# Mutations in a minibinder against a DUF934 domain-containing protein from Alphaproteobacteria

Target sequence: MIILKKNIEEKNIYRLVESVSKNKKEIANNSIFNLNDWNTFKKDIIKFKNVGIFINSDEKFDPSIEELESFQIIQINFQTFKDGRPFSIAKNLRKKKSFKNQIRASGHILPDQYSFLLRCGFDSVEIEKNNKGLWLKVLEMEPEEKYQPF

Starting binder sequence: MTEEQKELLEFLEERYGGIAEEIKEYEDPDDREFAAKPFRQSARTNLRLVKNPAEYKVMAKFFGKELEKAEKQ

A model of the two together, with the target as the first chain:
């Protein structure tokens, strides 16, 4: 897996933490936590730098302004190709919540929709390395939004 | 239809099938337009990338049919 930010492959500085144990040793800089662990360990997590949250499209995610200020990254997972909820979540984070930091797409994401992901407010995508060429090719193809009927 | 064309159609249905029905459920025309945008981009992009004329024909028919269902006056 690689991180693509527009047309540039970037180093992924973030580790996805699958679970935080009772001794909290998994809480560290440059970490992304699931929603349940964030809600449980918020006071400990905010002491570290470059922390973020991973959410699935079906999770209830309604962060406060203070919580949003804590996140350097929000990673939104597409659970199916046909689920449009991640697009709306990202748009609302930018428009209604004024979130300024990184929003990342992962999961069942389609390269043919890359320009629309960017328009919704996503900054980056987590993709298979072998697919990088296609994602970049599609991005170059989308300078104009002209529908061509058949 | 050839077997390759059948497999392509099944692939298209898996990824994109049923989008028209989902779009029709929005009452607000602006919400329908927003929901339709990623699908129109998918159609445009896939048709630009396909090189095989037989595959193009299958894709064009599929996306054209789904767009007509989504785009009624």
């Amino acid at each position: 897996m690689i991180i693509l930010k527009k047309n540039i492959e970037e180093k992924n500085i973030y580790r996805l933490v699958e679970s935080v144990s009772k001794n909290k040793k998994e809480i560290a800089n440059n970490s992304i936590f699931n929603l349940n662990d964030w809600n449980t360990f918020k006071k400990d997590i905010i002491k570290f730098k470059n922390v973020g949250i991973f959410i699935n499209s079906d999770e209830k995610f309604d962060p406060s302004i203070e919580e949003l200020e804590s996140f350097q990254i929000i990673q939104i997972n597409f659970q199916t190709f046909k689920d449009g909820r991640p697009f709306s979540i990202a748009k609302n984070l930018r428009k209604k919540k004024s979130f300024k930091n990184q929003i990342r797409a992962s999961g069942h994401i389609l390269p043919d929709q890359y320009s629309f992901l960017l328009r919704c407010g996503f900054d980056s995508v987590e993709i298979e390395k072998n697919n990088k060429g296609l994602w970049l090719k599609v991005l170059e193809m989308e300078p104009e939004e002209k529908y061509q009927p058949f | 239809m050839t077997e390759e064309q059948k497999e392509l159609l099944e692939f298209l249905e898996e990824r994109y099938g049923g989008i028209a029905e989902e779009i029709k459920e929005y009452e607000d025309p602006d919400d329908r337009e927003f929901a339709a945008k990623p699908f129109r981009q998918s159609a445009r992009t896939n048709l630009r990338l396909v090189k095989n004329p037989a595959e193009y024909k299958v894709m064009a028919k599929f996306f054209g049919k789904e767009l007509e269902k989504a785009e009624k006056q």

All structures and binding outcomes described here were computed by a predictive model rather than measured.

## Design 1: p.Arg15Ala, p.Tyr26Phe

With p.Arg15Ala and p.Tyr26Phe, predicted association was disfavored relative to the parent sequence, initially the starting binder. Arg15, in the first helix, had rested against target Phe81 and Leu110, which alanine is probably too short to reach. Loop residue Tyr26 had made no consistent contact. No reliable pose emerged.

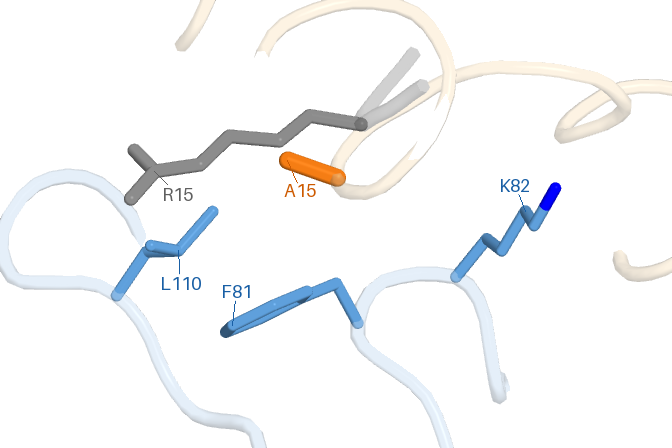
Position of p.Arg15Ala near target Phe81, Lys82 and Leu110, with the old side chain gray, the new one orange and target residues blue. The close-ups each come from a single predicted structure, whose polar contacts are dashed; the description keeps to bonds found in a majority of the models.

## Design 2: p.Phe34Ile, p.Leu49Phe

When p.Phe34Ile and p.Leu49Phe were applied, predicted binding went down. In the third helix, Phe34 had lain against target Lys91, Phe116 and Cys120, and Leu49 against target Lys137 and Met141. Both mutations altered shape while preserving hydrophobicity, but the uncertain pose left the cause unresolved.

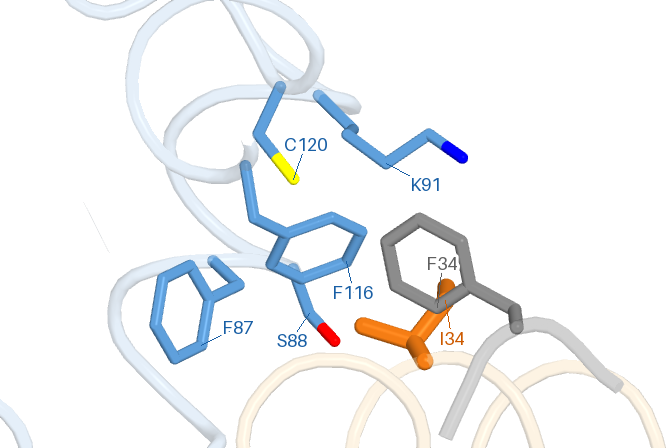
Position of p.Phe34Ile near target Lys91, Phe116 and Cys120.

## Design 3: p.Tyr16Phe, p.Leu49Asp

Compared with the parent sequence, p.Tyr16Phe and p.Leu49Asp produced looser predicted binding. Phenylalanine lacked the hydroxyl with which Tyr16 could hydrogen-bond to target Asp112, and aspartate put a charge where Leu49 had met target Met141. Either might have hindered docking, which was not reliably modelled.

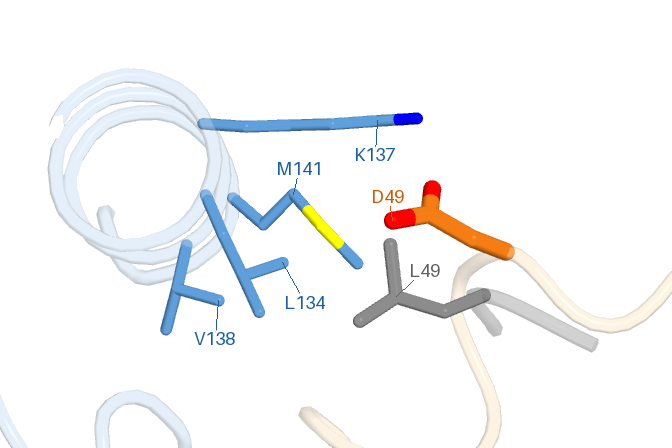
Position of p.Leu49Asp near target Lys137 and Met141.

## Design 4: p.Phe34Asn, p.Ala35Leu

With p.Phe34Asn and p.Ala35Leu introduced, binding rose in the model. Asn34 traded the aromatic ring's contacts for hydrogen bonds to target Ser88 and Lys91 and packing against target Phe87. Leu35 reached target Lys82 and Gly84, whereas alanine had had no stable partner. Polar pairing and added bulk may both have helped, and this design became the parent sequence.

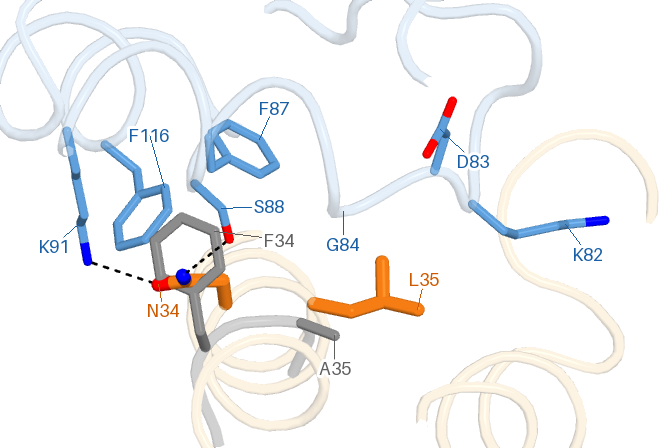
Positions of p.Phe34Asn and p.Ala35Leu near target Lys82, Gly84, Phe87, Ser88 and Lys91.

## Design 5: p.Leu35Ser, p.Arg48Lys

For the variant with p.Leu35Ser and p.Arg48Lys, binding was expected to decrease sharply. Serine removed the bulk that had reached target Lys82 and Gly84. Lysine kept the charge of Arg48 but perhaps not its hydrogen bond to the target Met141 backbone. The model found no dependable arrangement.

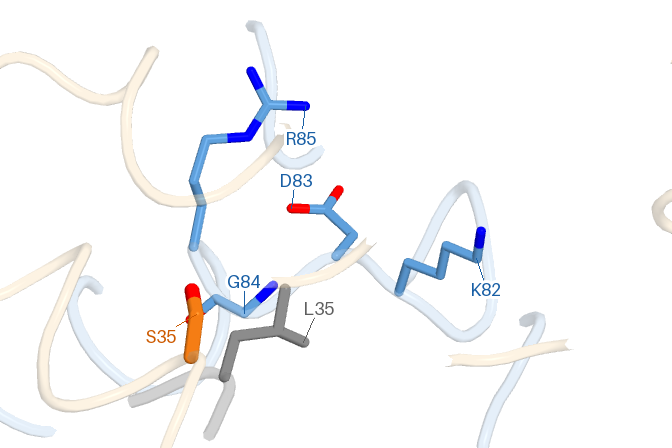
Position of p.Leu35Ser near target Lys82 and Gly84.

## Design 6: p.Thr45Val, p.Glu71Asp

Together, p.Thr45Val and p.Glu71Asp left the protein a stronger predicted binder. Val45 retained threonine's contacts with target Asp112 and Val138 and added target Glu142, which binder Gln41 now also touched. Position 71, in the fourth helix, stayed off the interface. Replacing a hydroxyl with a methyl beside Val138 was therefore the likelier cause, though untested alone. Both mutations were carried forward.

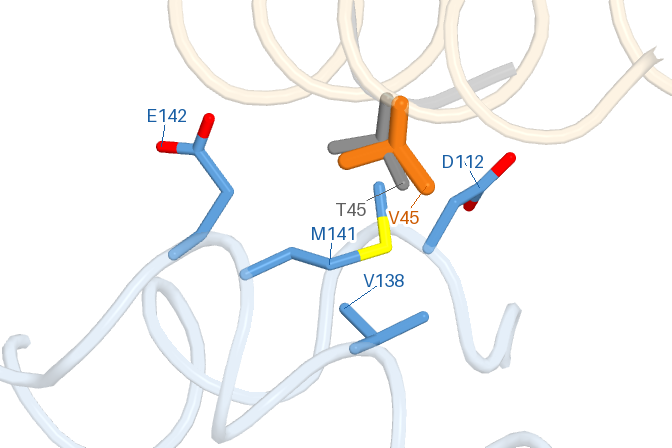
Position of p.Thr45Val near target Asp112, Val138 and Glu142.

## Design 7: p.Glu14Tyr, p.Tyr16Glu

With p.Glu14Tyr and p.Tyr16Glu, predicted association was strongly disfavored. Glu14 had only grazed target Phe81 and Lys82. Tyr16 had covered target Leu110 and bonded to target Asp112, which glutamate would probably repel, although no trustworthy pose was available to show this.

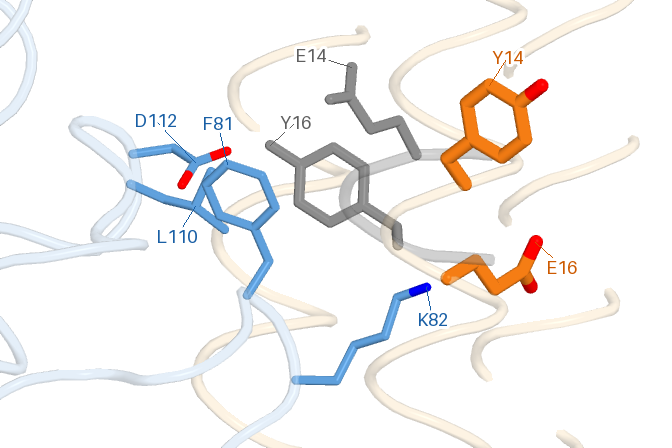
Positions of p.Glu14Tyr and p.Tyr16Glu near target Phe81, Lys82, Leu110 and Asp112.

## Design 8: p.Glu14Phe, p.Tyr26Phe, p.Asn34His

When p.Glu14Phe, p.Tyr26Phe and p.Asn34His were applied, predicted binding fell steeply. In the parent sequence, Tyr26 now lay against target Arg85 and hydrogen-bonded to the target Gly84 backbone, a bond unavailable to a phenyl ring. Histidine may also have disturbed the bonds from Asn34 to target Ser88 and Lys91. Placement of the binder was uncertain.

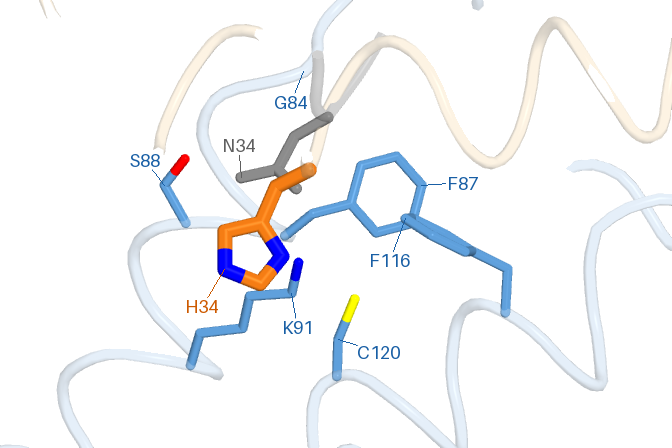
Position of p.Asn34His near target Phe87, Ser88 and Lys91.

## Design 9: p.Glu14Gln, p.Tyr16Leu

The pair p.Glu14Gln and p.Tyr16Leu produced much looser predicted binding. Glutamine neutralized a peripheral charge. Leucine might still have covered target Leu110, but could not replace the tyrosine's hydrogen bond to target Asp112. No convincing complex was modelled.

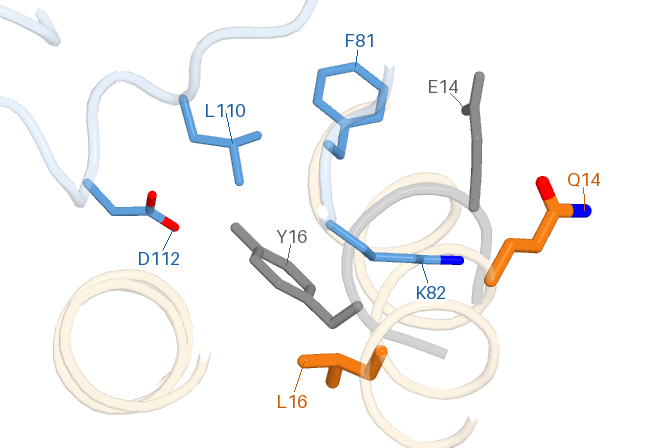
Positions of p.Tyr16Leu and p.Glu14Gln near target Phe81, Lys82, Leu110 and Asp112.

## Design 10: p.Tyr16Glu, p.Asn34Tyr, p.Leu49Ile

With p.Tyr16Glu, p.Asn34Tyr and p.Leu49Ile, binding dropped sharply in the model. These mutations put an acid near target Asp112, a large ring near target Ser88 and a β-branched side chain near target Met141. Without a settled pose, their effects could not be separated.

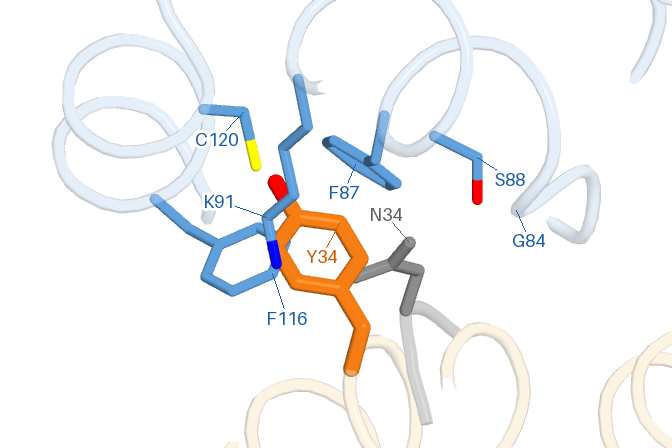
Position of p.Asn34Tyr near target Phe87, Ser88 and Lys91.

## Design 11: p.Tyr26Phe, p.Pro38Ala, p.Val45Ala

For p.Tyr26Phe with p.Pro38Ala and p.Val45Ala, binding was expected to decrease greatly. Pro38 had nestled against target Phe87, Gln113 and Phe116, and Val45 against target Asp112, Val138 and Glu142. Shrinking both plausibly left gaps, compounding the loss of the Tyr26 hydroxyl. Docking was again indeterminate.

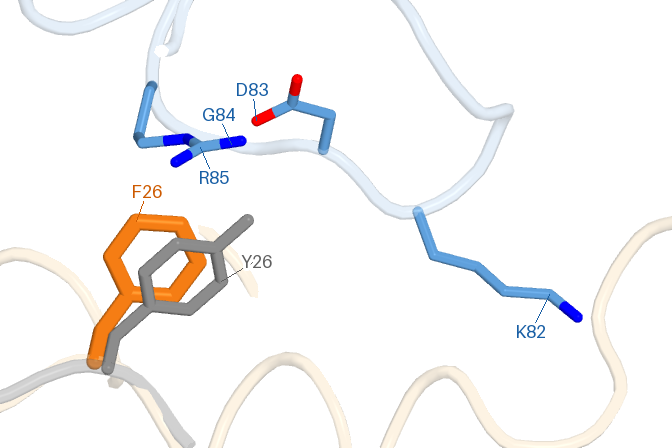
Position of p.Tyr26Phe near target Gly84 and Arg85.

## Design 12: p.Pro38Leu, p.Phe39Tyr

Introducing p.Pro38Leu and p.Phe39Tyr left a weaker predicted binder. Leu38 kept proline's three packing partners but lost the backbone hydrogen bond to target Gln113, while position 39 remained marginal. Binder Asn34 and Leu49 gained contacts, but binder Leu35 left target Lys82 and binder Ser42 lost its bond to Gln113. The interface may have shifted to accommodate the new side chains.

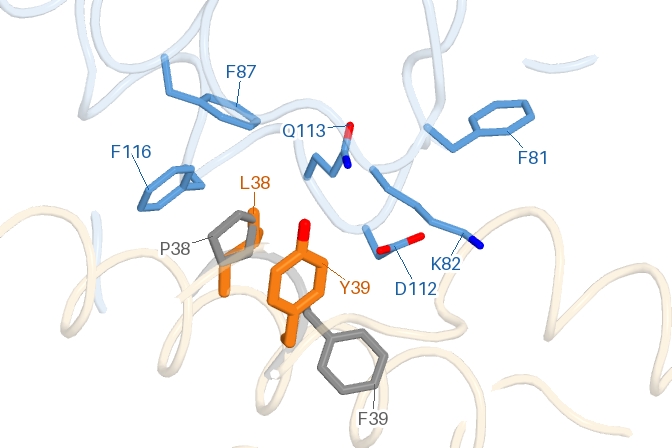
Positions of p.Pro38Leu and p.Phe39Tyr near target Phe81, Phe87, Gln113 and Phe116.

## Design 13: p.Lys37Glu, p.Leu49Phe

With p.Lys37Glu and p.Leu49Phe, predicted association was heavily disfavored. Glu37 touched target Phe116 as lysine had, and Phe49 added target Leu134 to leucine's contacts, while binder Glu22 lost target Lys82. These modest differences did not explain so large a decline.

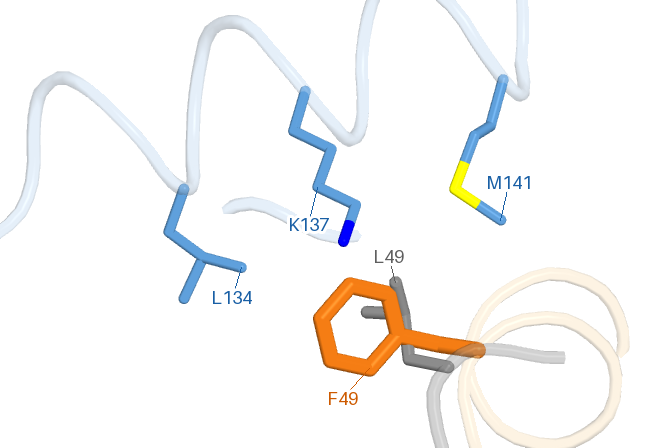
Position of p.Leu49Phe near target Leu134, Lys137 and Met141.

## Design 14: p.Glu14Asp, p.Asn46Asp

When p.Glu14Asp and p.Asn46Asp were applied, predicted binding went far down. Position 14 had been peripheral, but Asn46 had hydrogen-bonded to target Asp112. Aspartate replaced that donor with a like charge, a plausible cause, although the binder could not be placed reliably.

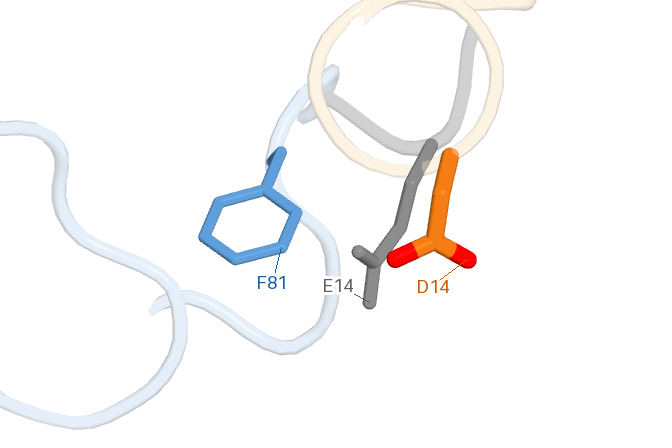
Position of p.Glu14Asp near target Phe81.

## Design 15: p.Arg32Gln, p.Pro38Met, p.Gln41His

Combining p.Arg32Gln, p.Pro38Met and p.Gln41His produced much tighter predicted binding. Position 32 had no steady partner before or after. Met38 contacted target Phe87, Gln113 and Phe116, perhaps fitting better than leucine because it is unbranched and flexible. His41 preserved glutamine's hydrogen bonds to target Ser115 and the Asp112 backbone, and exchanged contacts with target Arg119 and Glu142 for packing against Phe116.

Elsewhere, binder Tyr16, Asp30 and Asp31 gained contacts with target Gln113, Ser88 and Arg85, respectively. Binder residues 38 and 42 lost hydrogen bonds to Gln113, and binder Arg48 lost a salt bridge to Glu142. No single mutation could be credited, and all three entered the parent sequence.

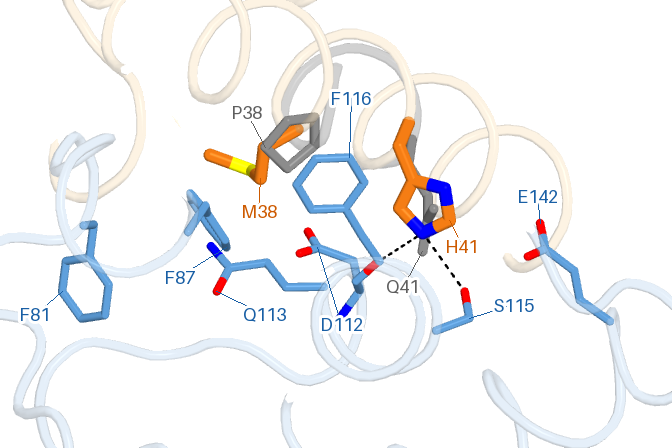
Positions of p.Gln41His and p.Pro38Met near target Phe87, Asp112, Gln113, Ser115 and Phe116.

## Design 16: p.Ser42Ala, p.Lys72Ala

With p.Ser42Ala and p.Lys72Ala, binding held roughly steady in the model. Ala42 still touched target Asp112 without serine's hydrogen bond, and binder Tyr16 gained packing there, suggesting that this bond was dispensable. Position 72 lay outside the interface. Neither mutation was retained.

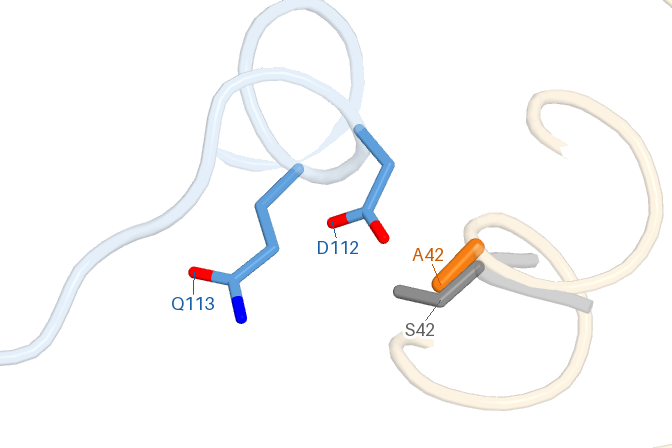
Position of p.Ser42Ala near target Asp112 and Gln113.

## Design 17: p.Asp31Trp, p.Asn34Asp, p.His41Phe

For p.Asp31Trp with p.Asn34Asp and p.His41Phe, binding was expected to decrease markedly. The binder adopted a different pose. Trp31 spread over target Phe87, Phe116 and nearby residues, Asp34 formed a salt bridge with target Arg119, and Phe41 moved to target Val138 and Met141. These contacts apparently could not replace the lost hydrogen bonds to target Ser88, Lys91, Asp112 and Ser115.

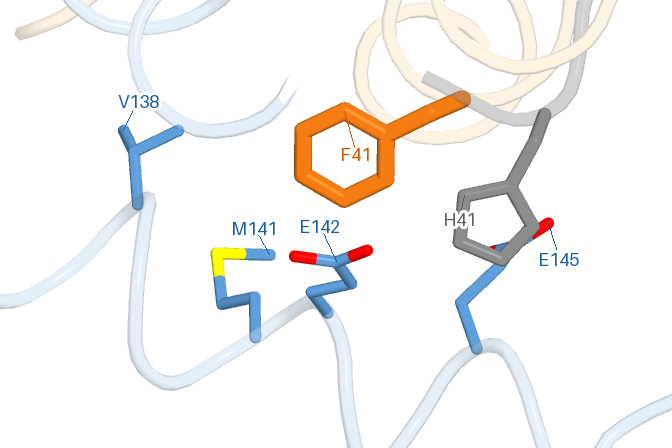
Position of p.His41Phe near target Val138 and Met141.

## Design 18: p.Tyr26Phe, p.Ser42Ala

Together, p.Tyr26Phe and p.Ser42Ala left a much weaker predicted binder. Phe26 still touched target Asp83 and Arg85 but lost tyrosine's hydrogen bonds to Asp83 and the target Gly84 backbone. Binder Tyr16 also lost its bond to target Gln113. Because Ala42 had been tolerated in design 16, the missing Tyr26 hydroxyl was the probable cause.

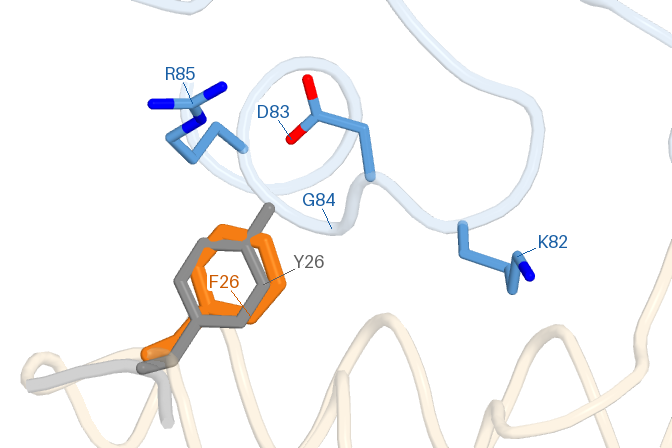
Position of p.Tyr26Phe near target Asp83, Gly84 and Arg85.

## Final sequence and target preferences

Design 15 was best overall, with a confidently modelled interface and far stronger predicted binding than the starting binder. It carried p.Arg32Gln, p.Phe34Asn, p.Ala35Leu, p.Pro38Met, p.Gln41His, p.Thr45Val and p.Glu71Asp.

Final binder sequence: MTEEQKELLEFLEERYGGIAEEIKEYEDPDDQENLAKMFRHSARVNLRLVKNPAEYKVMAKFFGKELEKADKQ

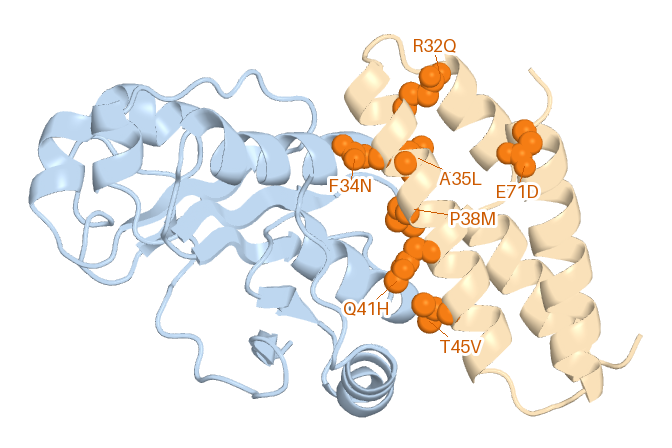
The final complex, with the target pale blue, the binder pale orange and side chains that differ from the start as orange spheres.

The predictions favored a third helix that alternated hydrogen bonding with nonpolar packing. Binder Asp31 and Asn34 bonded to target Ser88, and His41 to target Ser115. Binder Leu35 covered target Lys82 and Gly84, Met38 met target Phe87 and Phe116, Val45 met target Val138, and Leu49 met target Met141. They also favored hydrogen-bond donors at binder positions 16 and 46 facing target Asp112, and tyrosine at 26 facing target Asp83 and Gly84. Binder position 42 accepted serine or alanine.

Disfavored designs lacked either tyrosine hydroxyl, placed acids near target Asp112, shrank binder positions 15, 35, 38 or 45, or replaced binder Asn34 or Leu49. Because mutations always came in groups, these preferences remained inferences, with the Tyr26 hydroxyl the best supported.